# Designing a minibinder for a Megasphaera thioesterase family protein

The target is a thioesterase family protein from Megasphaera.

Target sequence: MEGNDKHIKTAHMVLGRDLNHHDTLFAGQGASYLIECGFFAAQGFLDTTDIVFLGLDGFRFWRPVRKGETFALESTLVAAGRTSVAVHVLLTVHDEAAAEAFATFVRVDGGGNATAHGLSLPPLTGAAALLRQRYDRYQEAGR

Starting binder sequence: MKKHKVFAYVIVDENDNEVGRISAVDMDEETAKLAAEFLKENLKTFSSGQPFRVKLSSSYEVEEE

The predicted pose of the binder on its target:
């Protein structure tokens, strides 16, 4: 298995249904976009549909995303534990960071119990290594 | 190093088993809770509408550049 720090990138436009009362992307919808992008990256890495979402950490906006703006989502694999995979997902508007989070997914067996996936990430370098350090910090700080 | 406020929510089923979580950084508590409530509704759809609840699990600070 080759390295799996693949980037998934998709393009979207903010729609009326996505907006809060200030004509910016509603935070819950933003979280959903981030999770979906991370899910596809996790599925690609694990090559299975037997995956469940565990959690979203470090969710933040750097700027609002406004009505009519087009945005992109891109993902970077940052961790592979025994049963889990963590993915950093970035939402950009015109290549400017607007929102991000770390999404964690777990491989499960037929009973829905966490099970080892048997894979590992290649050593992370550059930007991905910095993302992993941020991920580790959130995991350590969280209760 | 800067300190950033985090609100962490868990989504639980009828038996208090965790089915999801979300932590939000530098986001006001009301907005963070609404995001958690939205995530809960998406999870309910997947689980055939089983009742879930959002609970604030913690708030804390994290240091990062």
């Amino acid at each position: 298995m080759e390295g799996n720090d693949k980037h998934i990138k998709t393009a979207h436009m903010v729609l009326g249904r996505d907006l809060n009362h200030h004509d910016t992307l509603f935070a819950g919808q933003g979280a959903s976009y981030l999770i979906e992008c991370g899910f596809f990256a996790a599925q690609g890495f694990l090559d299975t549909t037997d995956i469940v979402f565990l959690g979203l950490d470090g969710f933040r906006f750097w700027r609002p995303v406004r009505k009519g703006e087009t945005f992109a989502l891109e993902s970077t694999l940052v961790a592979a534990g025994r049963t889990s995979v963590a993915v950093h997902v970035l939402l950009t508007v015109h290549d400017e960071a607007a929102a991000e989070a770390f999404a964690t997914f777990v491989r499960v067996d037929g009973g829905g119990n966490a099970t080892a996936h048997g894979l590992s990430l290649p050593p992370l370098t550059g930007a991905a290594a910095l993302l992993r350090q941020r991920y580790d910090r959130y995991q350590e700080a969280g209760r | 190093m800067k300190k950033h406020k985090v609100f962490a929510y868990v989504i639980v089923d009828e038996n208090d088993n965790e089915v999801g979580r979300i932590s939000a950084v530098d986001m006001d508590e009301e907005t963070a809770k609404l995001a958690a409530e939205f995530l809960k509704e998406n999870l309910k759809t997947f689980s055939s509408g089983q009742p879930f609840r959002v609970k604030l699990s913690s708030s804390y600070e994290v240091e990062e550049e």

Every structure and outcome here comes from computational prediction rather than laboratory measurement.

## Design 1

F38L/L39A/Y60F is a poorer predicted binder than the starting sequence, which remains the current lead. On the binder's helix, F38 lies against target F26, G28 and Q29, whereas leucine reaches only G28. A39 still meets target F53, but on the third strand, F60 keeps target A141 and loses G142. The smaller side chains probably cover too little surface.

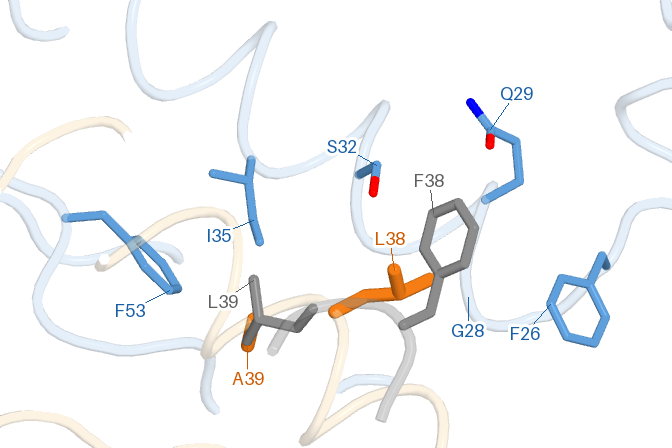
F38L/L39A near target F26, G28, Q29 and F53, with old side chains gray, new ones orange and target residues blue. The close-ups each come from a single predicted structure, whose polar contacts are dashed; the discussion ignores those that don't recur across predictions.

## Design 2

With M27L/A35W/Y60W, the modelled interaction gets much weaker. Tryptophan extends helix position 35 from target A27 to G28, A31, L56 and F59, and W60 keeps the tyrosine's partners. However, loop residue 27 loses target F61, and binder I22 loses target F59. The bulky rings may displace their neighbors.

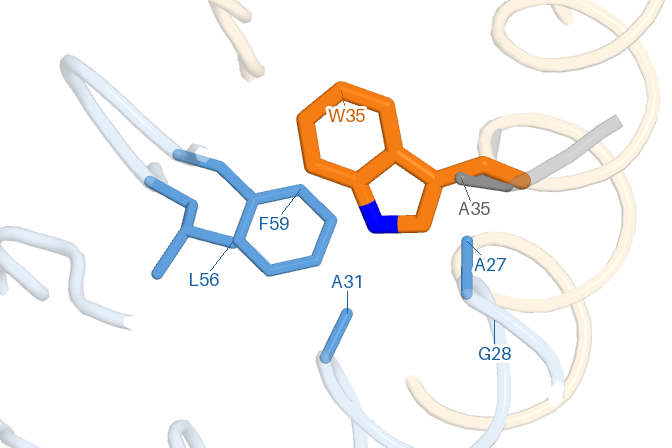
A35W beside target A27, G28, A31, L56 and F59.

## Design 3

V19Q/S23Y/D26W sharply decreases predicted affinity, and the binder cannot be placed reliably. In the current lead, S23 sits on the second strand, hydrogen bonding with target L56 through F59, while D26 forms a salt bridge with target R60. Tyrosine may crowd this strand pairing, and tryptophan cannot supply the negative charge.

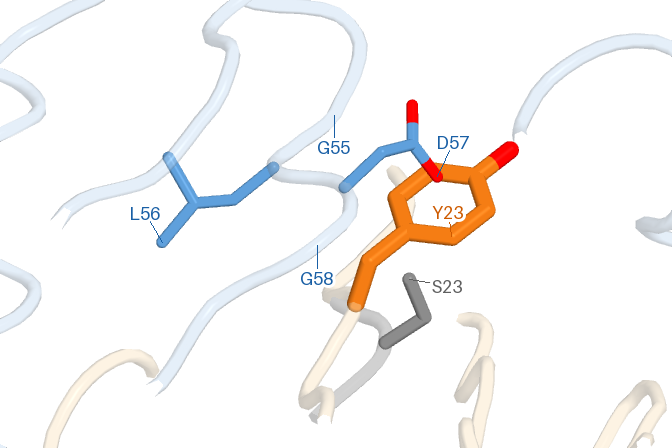
S23Y laid onto the earlier pose, near target G55, L56, D57 and G58.

## Design 4

Y60L/V62E/E64K makes the modelled interface deteriorate severely, leaving the binding mode uncertain. The original residues line a target helix: Y60 meets A141 and G142, and V62 meets R137, Y138 and A141. Binder E64 pairs with target R60 and R134, so a lysine there would plausibly be repelled.

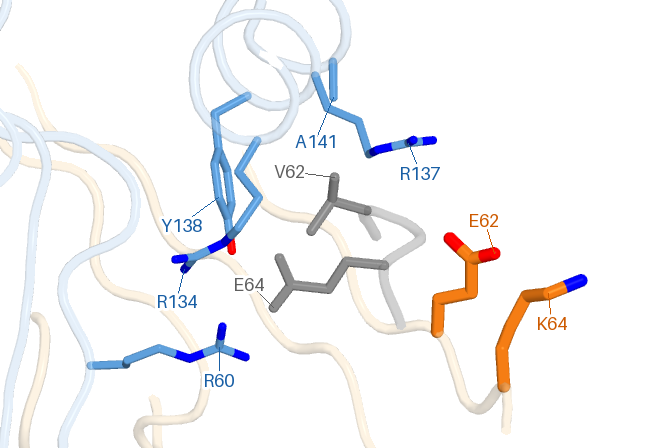
V62E/E64K overlaid on the earlier pose, with target R60, R134, R137, Y138 and A141.

## Design 5

For I22V/Y60W/E63D, predicted affinity decreases steeply. On the second strand, the shorter V22 holds target L56 but no longer reaches F59. W60 keeps its helix contacts and D63 stays peripheral. As in design 2, which also has W60, binder V62 loses target Y138, hinting that tryptophan disturbs the third strand's fit.

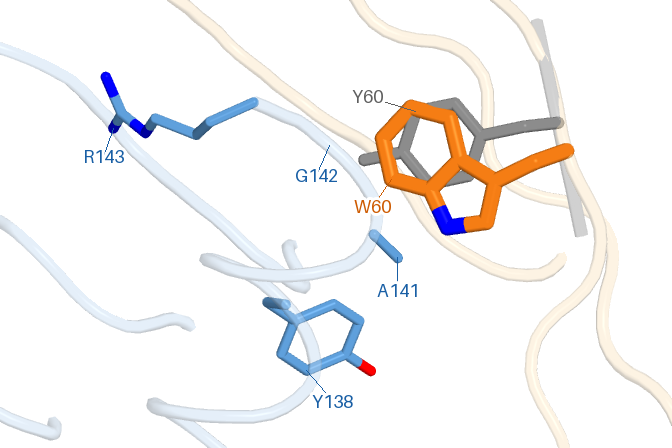
Y60W beside target Y138, A141, G142 and R143.

## Design 6

F38Q/Y60L gives a far poorer predicted binder. Polar Q38 retains only target G28, and L60 merely grazes target A141. Giving up both aromatic rings probably costs broad, flat contact with surfaces where the target has small residues.

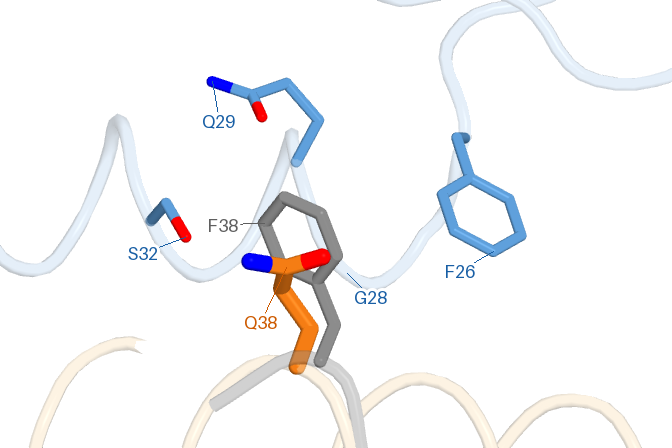
F38Q near target F26, G28, Q29 and S32.

## Design 7

R21Y/F38A leaves predicted affinity about level, so the current lead stays. Y21, on the second strand, preserves the backbone hydrogen bonds to target L54 and L56. It trades arginine's salt bridge with target D57 for a hydrogen bond and rests along L54 through D57. A38 loses target F26 and Q29, so a gain and a loss may be cancelling.

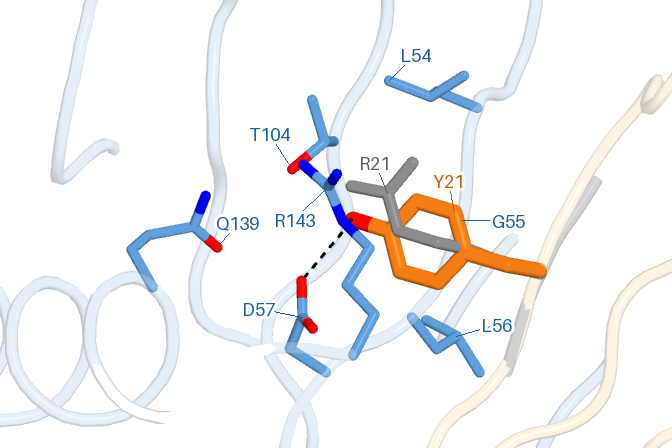
R21Y near target L54, G55, L56 and D57.

## Design 8

With R21Y/S23T/M27L, the modelled interaction is essentially unchanged, and the replacements are not kept. Y21 again covers the target strand, this time also reaching R143. T23 preserves the backbone pairing but lacks serine's hydrogen bond to target D57, and L27 loses target F61. These losses could offset any benefit from tyrosine.

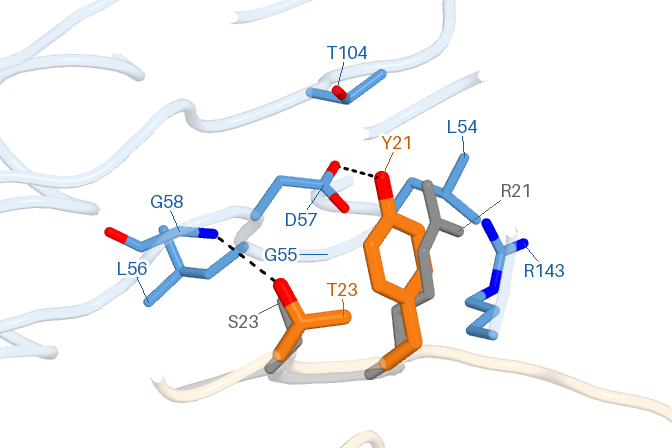
R21Y/S23T alongside target L54 through G58 and R143.

## Design 9

A8R/E30K/L34E is a better predicted binder and becomes the current lead. R8, on the first strand, only brushes target G142. On the helix, K30 has no persistent target partner, and E34 meets target F26 just as leucine did. The contacts do not explain the gain, though the new charges might favor the binder's own fold.

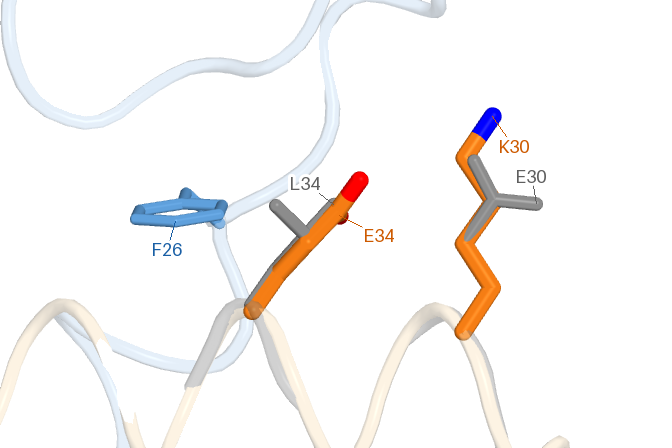
E30K/L34E with target F26.

## Design 10

R8Q/L39F decreases predicted affinity relative to the new lead. Position 8 stays marginal, while F39 adds target I35 to its contact with F53. Meanwhile, binder R21 loses its salt bridge to target D57, and binder I22 loses target F59. The larger helix residue may unsettle the neighboring strand.

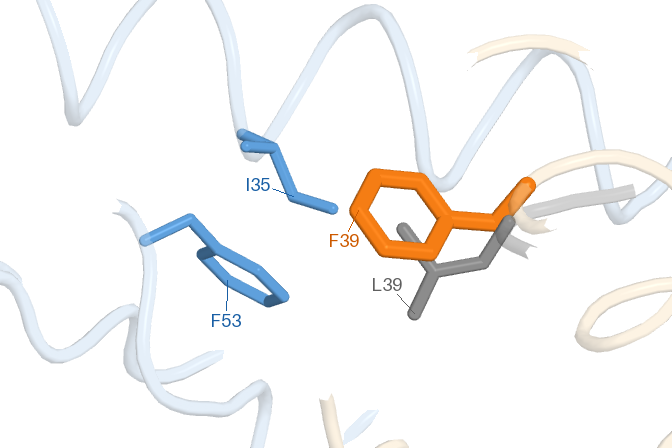
L39F beside target I35 and F53.

## Design 11

The modelled interface deteriorates with R8K/R21M/Y60H. K8 remains at the fringe. M21 keeps the backbone pairing and touches target G55 and L56, but offers no charge for D57. H60 has only glancing contact with target A141. Losing both the salt bridge and tyrosine's coverage is a plausible cause.

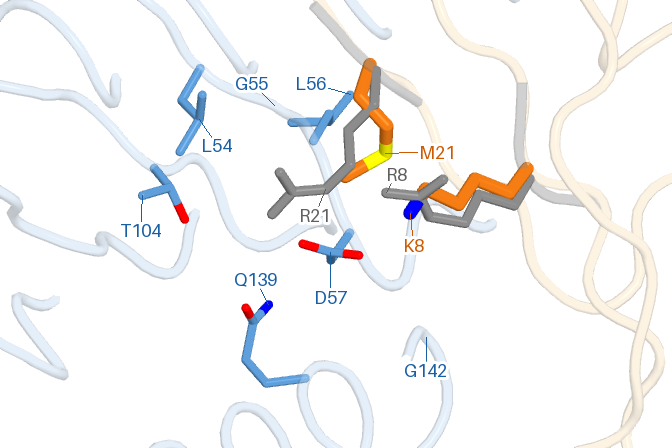
R8K/R21M near target L54 through D57 and G142.

## Design 12

F38M/L39P makes the modelled interaction far weaker, with no dependable placement on the target. Methionine removes the ring that covers target F26, G28 and Q29. Proline lacks the backbone hydrogen bond donor a helix needs, so it may distort the segment facing target F53.

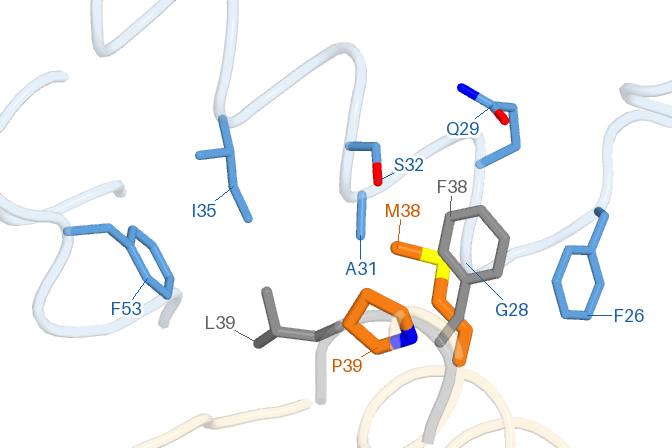
F38M/L39P superimposed on the earlier pose, near target F26, G28, Q29 and F53.

## Design 13

G20A/R21Y increases predicted affinity, and both replacements join the current lead. On the second strand, G20 hardly reaches target L54, whereas alanine settles against target F53. Y21 spans target L54 through D57 and hydrogen bonds to D57. Better coverage of this strand seems to outweigh the hydrogen bonds that binder S23 loses, although neither replacement can be credited alone.

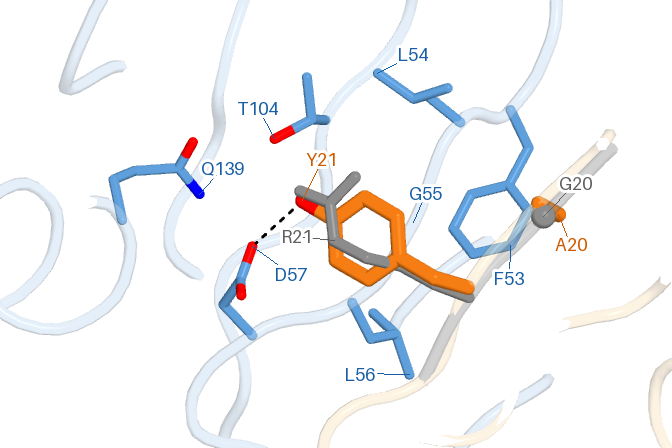
G20A/R21Y along target F53 through D57.

## Design 14

V25T/L39F/Y60S is a much poorer predicted binder. At the end of the second strand, T25 keeps its backbone bond to target F59 but loses Y138. F39 shifts from target A31 and S32 toward F53, and S60 makes no lasting contact. Small polar residues at 25 and 60 probably leave the target's Y138 to G142 stretch underused.

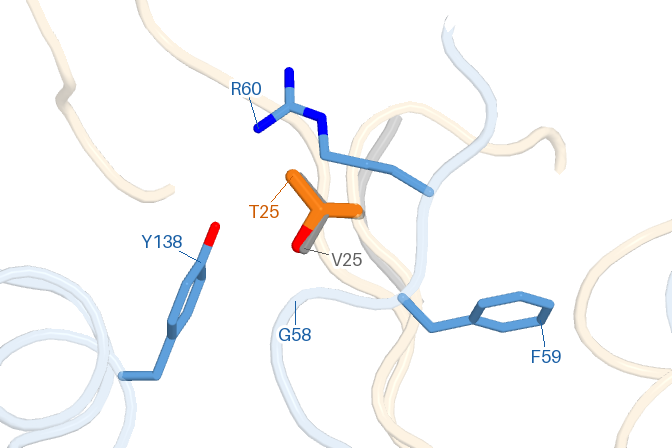
V25T near target G58, F59, R60 and Y138.

## Design 15

With A24L/F38I/L39M, predicted affinity decreases markedly. L24, on the second strand, makes fuller contact with target F59, but I38 loses target Q29 and M39 gives up A31 and S32 for F53. Binder V62 also loses target Y138 and A141, and E64 loses target R134. The changes appear to shift the binder's seating well beyond the replaced sites.

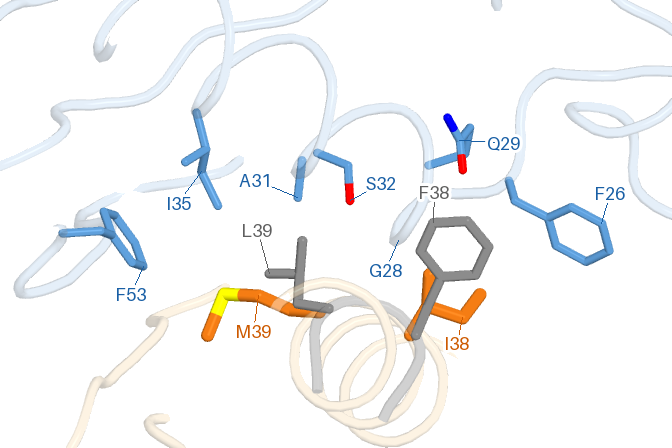
F38I/L39M with target F26, G28, Q29, A31, S32, I35 and F53.

## Design 16

Y21R/A24I weakens the modelled interaction. Arginine restores the salt bridge to target D57 and hydrogen bonds to Q139, but covers less of the strand. I24 presses against target F59, while binder V62 loses target A141. The result is consistent with a preference for tyrosine at 21, alanine at 24, or both.

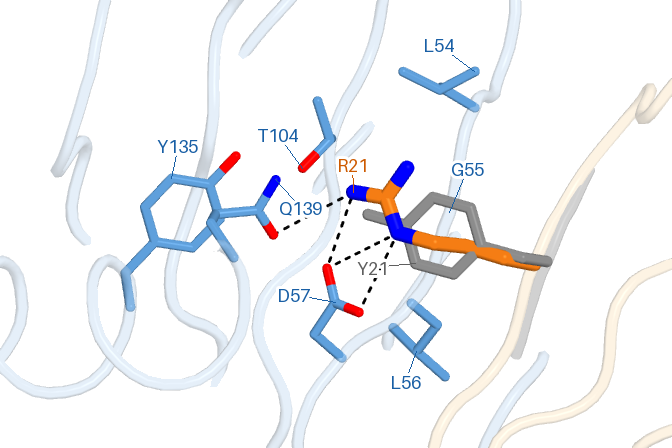
Y21R near target L54 through D57 and Q139.

## Design 17

A24E/L43Q causes the modelled interface to deteriorate sharply. E24 puts a charge against target F59, and Q43, in the loop after the helix, brings an amide to target F53. Both rings probably prefer nonpolar neighbors. Binder V62 loses target A141, as it does with every enlargement at 24.

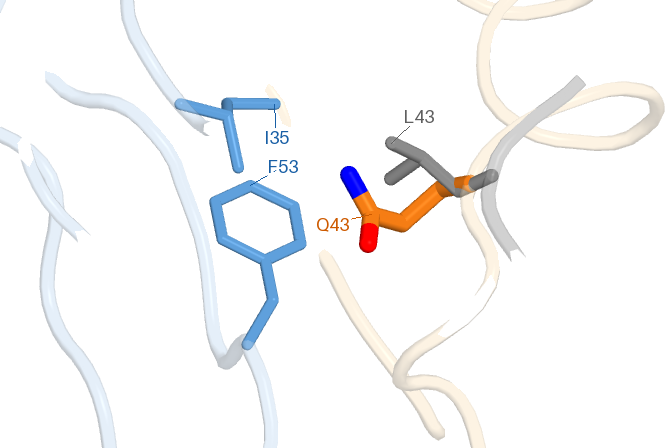
L43Q beside target I35 and F53.

## Design 18

Predicted affinity decreases with A20G/F38L/L43R. G20 gives up target F53, R43 only skims that ring, and L38 loses target F26. Together they thin the hydrophobic contact with these exposed phenylalanines, which likely accounts for the decline.

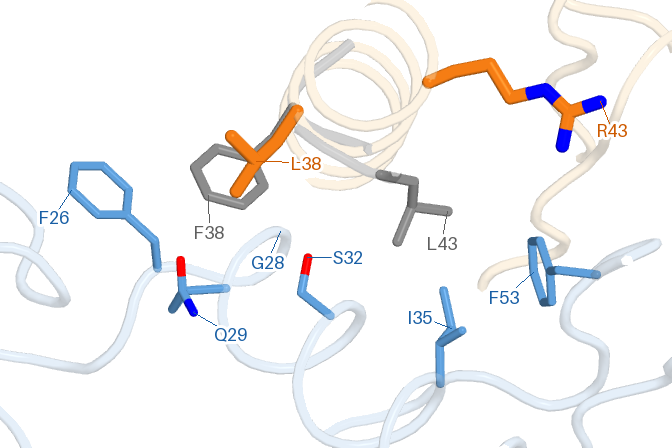
F38L/L43R near target F26, G28, Q29 and F53.

## Design 19

Y21E/A24G/E64A yields a far poorer predicted binder whose position on the target is unresolved. Glutamate at 21 would face the like charge of target D57, and glycine may loosen the second strand. A64 cannot form salt bridges with target R60 and R134. Any of these could contribute.

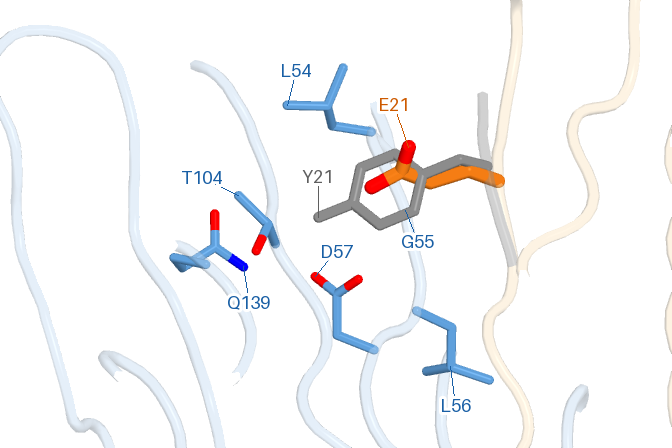
Y21E near target L54, G55, L56 and D57.

## The final design and what this target favors

Design 13 is the best overall. It carries A8R/G20A/R21Y/E30K/L34E and is a far better predicted binder than the start, with a confidently modelled interface.

Final sequence: MKKHKVFRYVIVDENDNEVAYISAVDMDEKTAKEAAEFLKENLKTFSSGQPFRVKLSSSYEVEEE

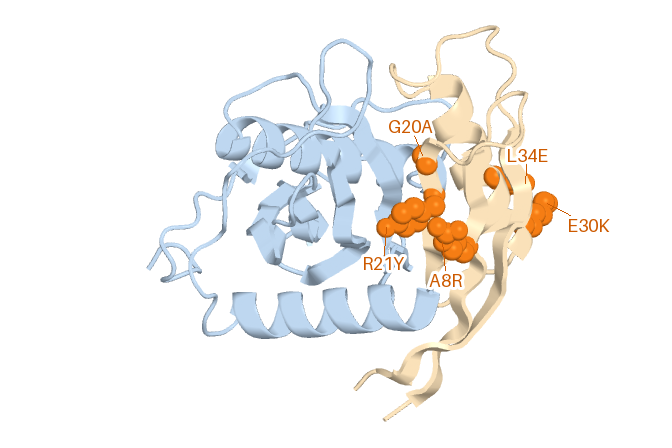
The final complex, with the target pale blue, the binder pale orange and side chains that differ from the start as orange spheres.

The predictions favor a binder strand paired with target L54 through F59, using the backbones of Y21, S23 and V25. Small A20 beside tyrosine at 21 suits this edge, while hydrophobic I22 and M27 cover target L56, F59 and F61. Alanine at 24 fares better than the larger residues or glycine tried there.

On and just after the binder's helix, the predictions favor nonpolar side chains: small A35 against target A27, L39 against A31, S32 and I35, and L43 against F53. F38 gives the widest coverage of target F26, G28 and Q29, although alanine is tolerated alongside R21Y.

The third strand does best with Y60 and V62 against the target's R137 to G142 helix, and every design replacing Y60 has lower predicted affinity. Acidic D26 and E64 complement target R60, with E64 also reaching R134.

Because the replacements come in groups, these preferences are inferences. The predictions argue against proline in the helix, large rings at 23 or 35, polar residues facing target F53 or F59, a negative charge beside target D57, and removing the acids that meet the target's arginines.